# Mutating a nanobody against a bacterial EVE domain protein

The nanobody covered a patch of a bacterial EVE domain-containing protein made of a helix, the loop after it and neighbouring strands, where charged and nonpolar side chains lay side by side.

Target: MPTTWLCKTEPDDYSYDDLARDGKTVWDGVNNPAANINIRAMKPGDHALIYHTGNEKRIAGLARVVSAPYEDPKHPGLNGKGEIARPVVDLEPVRPAKKDLTLADIKADPRFEIDGFELVRLARLSVMPVPPEAWKLIKAGAGL

Starting nanobody: EVQLVESGGGLVQAGGSLRLSCVASGIIVEDSILAWYRQPPGNERDWVATILGDLLVYADSVKGRFTVSRDNAKNTLYLQMNSLEPEDTATYYCWDNWNKIWGQGTLVTVSS

Computed backbone of the complex, before any changes:
């Protein structure tokens, strides 16, 4: 079964509309070690939820991971453990969200109090896993 | 095999309108990520618009003048072009993002 990830982006910098325009993008620019652990764990076929930060704070749409993790050509190299230091993956759009599911909606709904779903607790983590239970709620709530 | 066939191009005066069609086979237009691109004479292809489910995204240069739509029964993508200007002169191409397939193109010439 594919793993579901949540990937944060500032929509003024790169939005789901931009992903739809491009048809494919390199998900790069991540410089947080915890987020990089998550990117290194991605596999082709995984789901990637695109989350708009800033004033929107909402699930914007669904994408798919279409590559294995690889070295960012702009920041090549391995870390001290021999892992890709700055991993990136390719994402392709799948479908936009049909309903607004915001951070406020998620905070207000006790069904999202799910172990391993860190969107509310870890505000600075830009790439995170989405447990199957949370994925089911997001799919329904965002109209995916 | 996937095929995209554009039609509807032609010669039009500035201020006029044209509707381009892209008839698809081998894919379901309703389920696809499809786009229009254009290639002005002597230039590279420029993105014009993308349709992805209910999401429509347009290049700034065509916003408010061009509209993308589809007819699922005819498996056809449309580009309605209004208020045409000479700089809209180009060969227009339909693009299937998943299969990475271009149509053959249809020429639009906008005269002053």

All structures and binding outcomes here came from computation, not measurement. Numbering is sequential along each chain, with no antibody scheme. Each design mutated the nanobody and was compared with the incumbent, the best so far.

## I33T

I33, in CDR1, rested against target P93. With threonine there, predicted binding improved, and I33T became the incumbent. T33 only grazed P93 and V94, so isoleucine may have been a little bulky for the space.

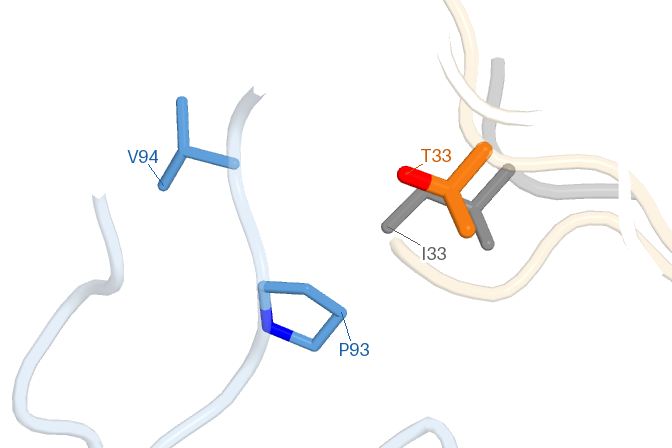
I33T beside target P93 and V94, with the old side chain gray, the new one orange and target residues blue. The close-ups each come from a single predicted structure, whose polar contacts are dashed; the text goes by what most predictions agree on, which may be fewer bonds.

## K100N

K100, in CDR3, formed a salt bridge with target E92. The prediction for K100N was a large loss of affinity. No reliable pose emerged, perhaps because short, neutral asparagine could not replace that bridge.

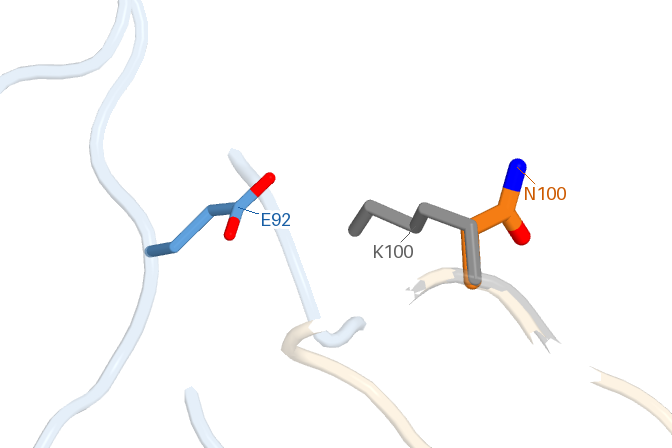
K100N laid onto the earlier design's pose, near target E92.

## T33N

T33 lightly touched target P93 and V94. With asparagine in place, the binder was expected to bind worse. N33 hydrogen-bonded to the backbone of target A20, and binder T50 met target R21, but CDR3 lost its contacts with target G23 and E92. That trade probably cost more than it returned.

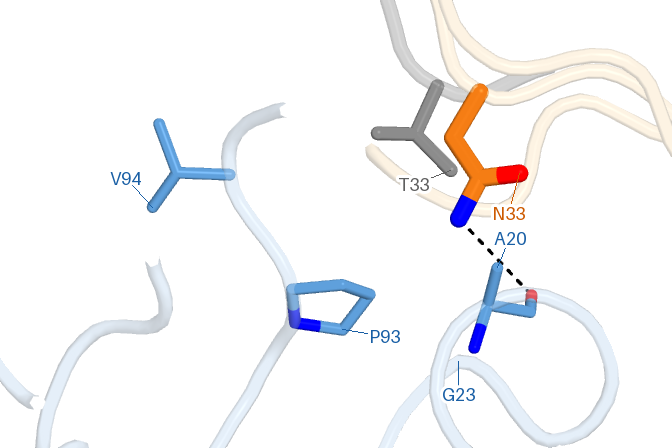
T33N with target A20, G23, P93 and V94.

## W98Y

W98, in CDR3, lay against target R64. When tyrosine went in, modelled affinity rose, and W98Y joined I33T in the incumbent. Y98 kept the R64 contact, while binder L52 gained one with target V94. The smaller ring may have let the nanobody settle more snugly.

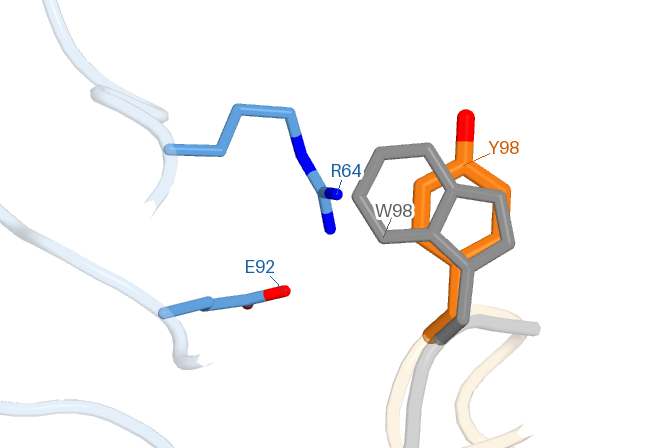
W98Y with target R64 and E92.

## K100H

Histidine replaced the lysine that paired with target E92. Predicted binding was greatly weakened. H100 hydrogen-bonded to E92, and binder L52 lost target V94. Histidine is shorter and mostly neutral, and its hydrogen bond was apparently a poor substitute for the salt bridge.

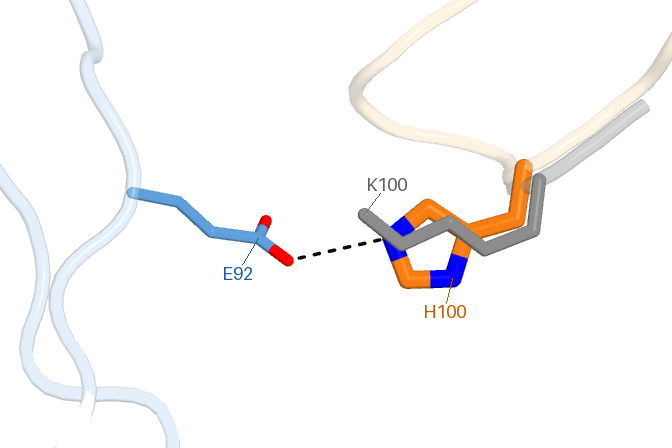
K100H with target E92.

## Y98E

Y98 leaned on target R64. The computed result of Y98E was a loss of affinity, even though E98 formed a salt bridge with R64. An aromatic face probably suited this arginine better than a carboxylate, which is costly to strip of water.

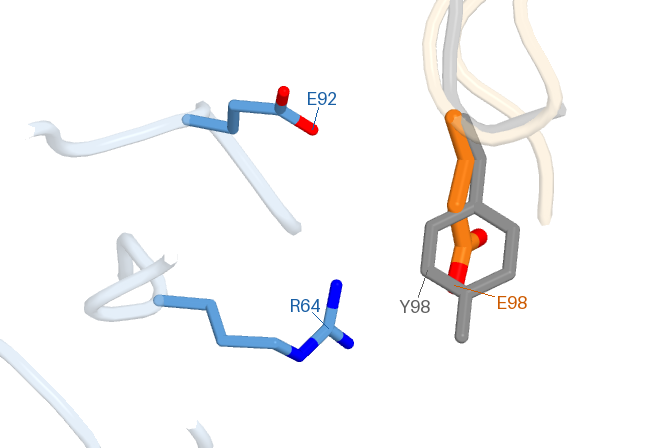
Y98E with target R64 and E92.

## V57I

V57, in CDR2, brushed target D17 and A20. With isoleucine, the binder was predicted to bind worse. I57 pressed against target D17, A20 and R21, but binder Y98 lost target R64. Extra bulk against the helix may have shifted the nanobody at CDR3's expense.

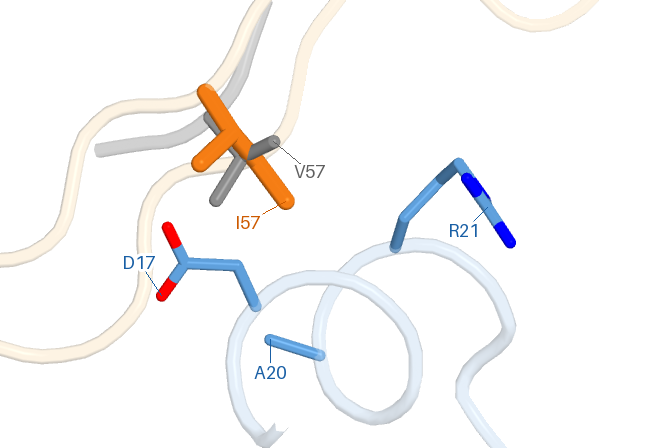
V57I with target D17, A20 and R21.

## N97V

N97, in CDR3, sat against target G23 and hydrogen-bonded to its backbone. Putting in valine made predicted affinity fall sharply, and the complex could not be modelled with confidence. Valine's side chain cannot hydrogen-bond, which likely removed an anchor on the target loop.

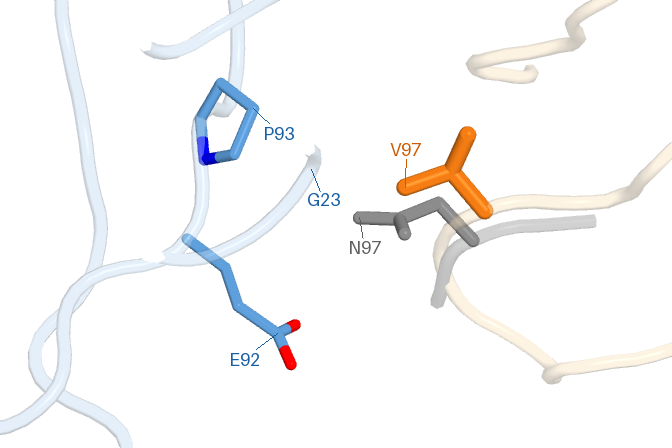
N97V with target G23, E92 and P93.

## T33S

Serine replaced the threonine that skimmed target P93 and V94. Computed binding was essentially unchanged, so the incumbent stayed. S33 made no lasting contact. Elsewhere, binder L55 reached target D17, and binder Y98 exchanged target R64 for a hydrogen bond to the V94 backbone. Threonine's methyl group seemed to contribute little.

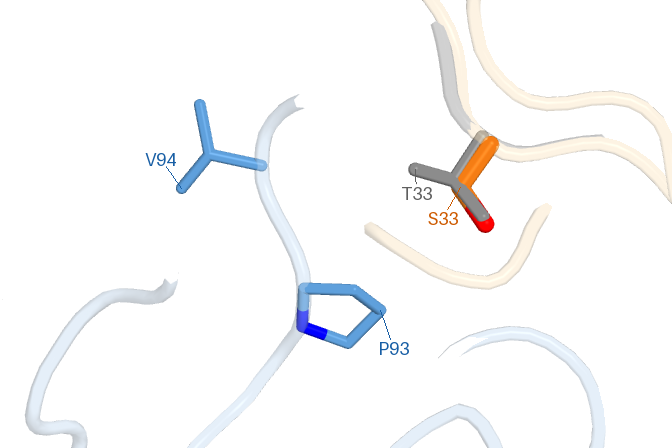
T33S with target P93 and V94.

## T50N

T50, in CDR2, had only glancing contact with target A20 and R21. For T50N, the prediction was a steep drop in affinity, with no dependable pose. Such light contacts do not explain the drop, though asparagine may have fitted poorly so near the helix.

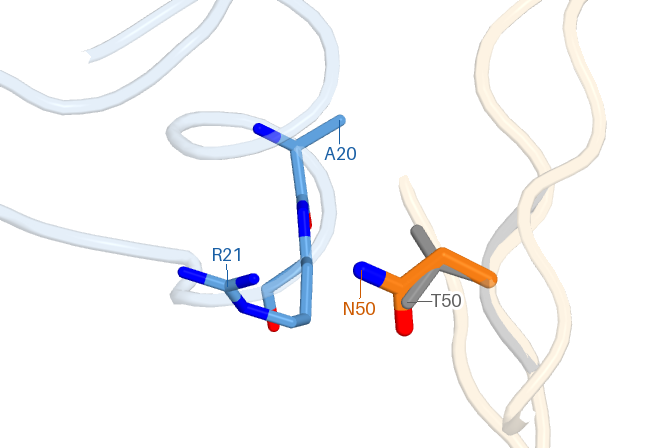
T50N laid onto the earlier design's pose, near target A20 and R21.

## T33Q

T33 was still just within reach of target P93 and V94. With glutamine there, the binder was expected to bind far worse. Its placement became uncertain, and a long polar side chain was probably too much for this space.

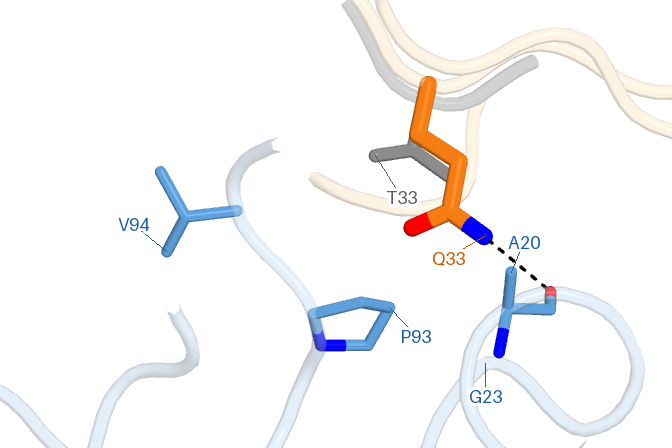
T33Q with target A20, G23, P93 and V94.

## D54E

D54, in CDR2, made faint contact with target P96 and K98. When glutamate went in, predicted affinity held, and the incumbent was kept. E54 found no stable partner, suggesting that this position lay at the rim.

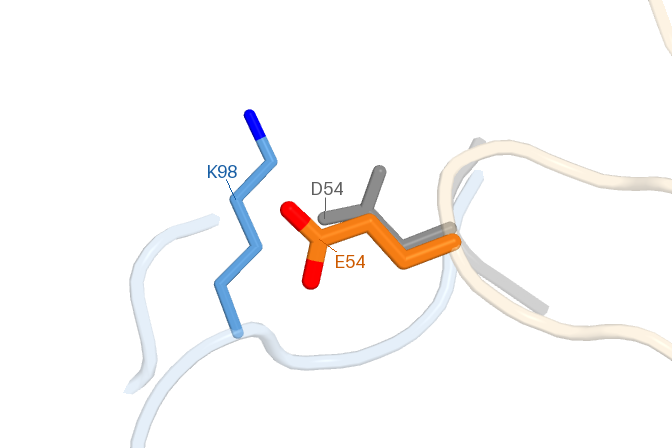
D54E with target K98.

## T33V

Valine replaced the threonine at the edge of target P93 and V94. Modelled binding improved, and V33 with Y98 became the incumbent. V33 nestled against both residues. Binder T50 now touched target A20 and hydrogen-bonded to its backbone, while binder L52 lost target V94 and R95. Valine has threonine's shape with a methyl in place of the hydroxyl, which likely suited this nonpolar spot.

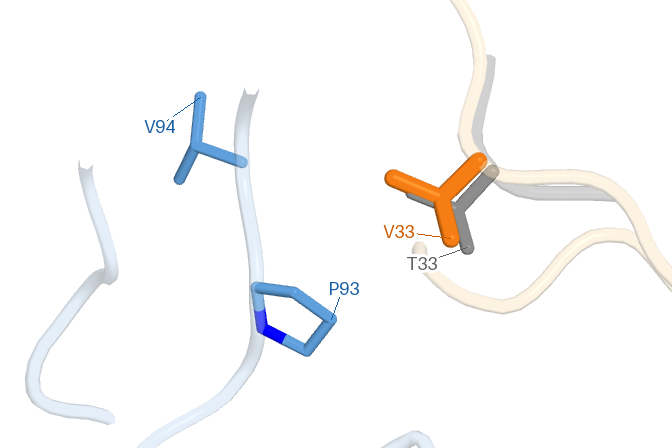
T33V with target P93 and V94.

## V33N

V33 fitted against target P93 and V94. The computed outcome of V33N was a large loss of affinity. N33 only skirted target A20, G23 and P93, and binder T50 lost its hydrogen bond to A20. Binder L52 regained target V94 and R95, and L55 reached target D17, but these apparently could not make up for the lost fit.

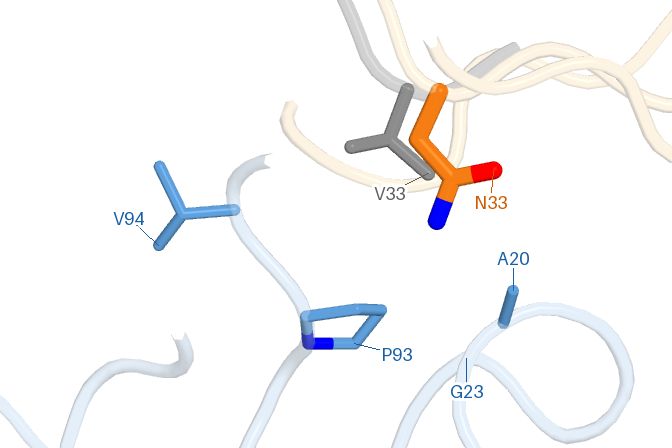
V33N with target A20, G23, P93 and V94.

## L55R

L55, in CDR2, lay against target Y16 and P96. With arginine in place, the binder was predicted to bind far worse. No trustworthy pose was found, and a long, charged side chain probably clashed with the nonpolar character of those rings.

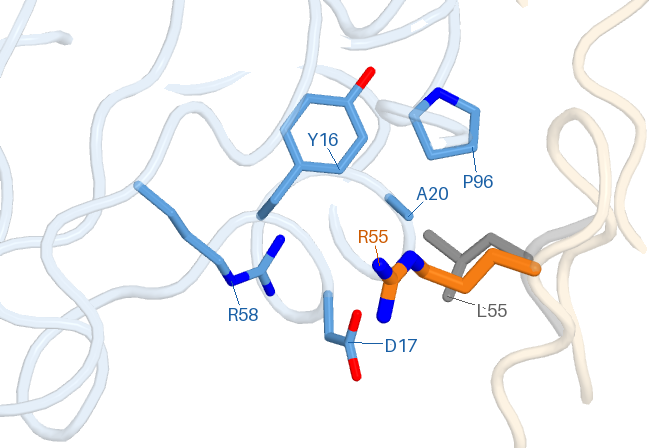
L55R laid onto the earlier design's pose, near target Y16, D17, A20, R58 and P96.

## K100R

Arginine replaced the lysine bridging to target E92. Predicted affinity fell a long way. R100 kept the salt bridge but came close to target K24, so repulsion between like charges may have been responsible. A positive charge alone was not enough.

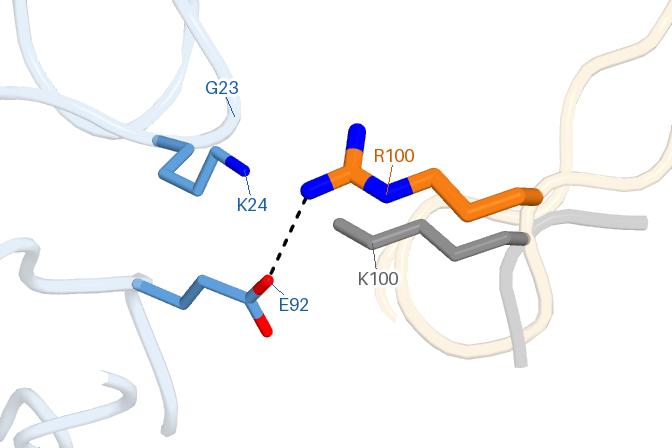
K100R with target G23, K24 and E92.

## The final design

The best design overall was I33V + W98Y, predicted to bind far better than the start, with a confidently modelled interface.

Final nanobody: EVQLVESGGGLVQAGGSLRLSCVASGIIVEDSVLAWYRQPPGNERDWVATILGDLLVYADSVKGRFTVSRDNAKNTLYLQMNSLEPEDTATYYCWDNYNKIWGQGTLVTVSS

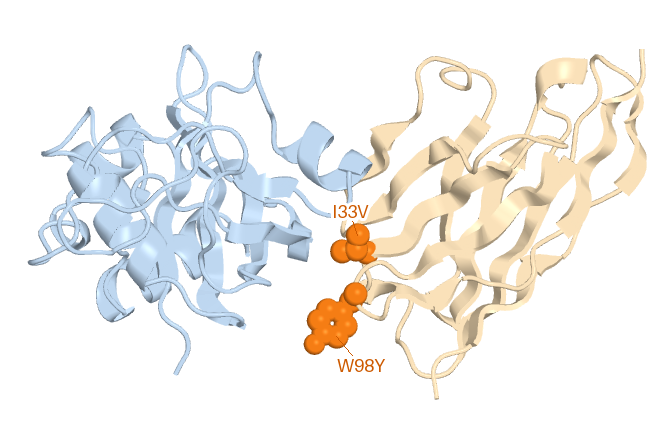
The final complex, with the target pale blue, the binder pale orange and the side chains that differ from the start as orange spheres.

## What this target wants

The predictions favored compact nonpolar side chains against the target's strand: valine at binder position 33 for P93 and V94, and leucine at 55 for Y16 and P96. Binder L52 also covered Y16, P93 and P96, and framework W47 met target R21, though neither was mutated. Along the target helix, they favored keeping binder T50, hydrogen-bonded to the A20 backbone, and V57 beside D17 and A20.

In CDR3, they favored asparagine at 97 for the target's G23 backbone, tyrosine at 98 against R64, and specifically lysine at 100 for E92.

They argued against amides at 33, asparagine at 50, arginine at 55, extra bulk at 57, valine at 97 and glutamate at 98. A new hydrogen bond or salt bridge did not by itself raise predicted affinity, so check what each mutation costs elsewhere in the interface.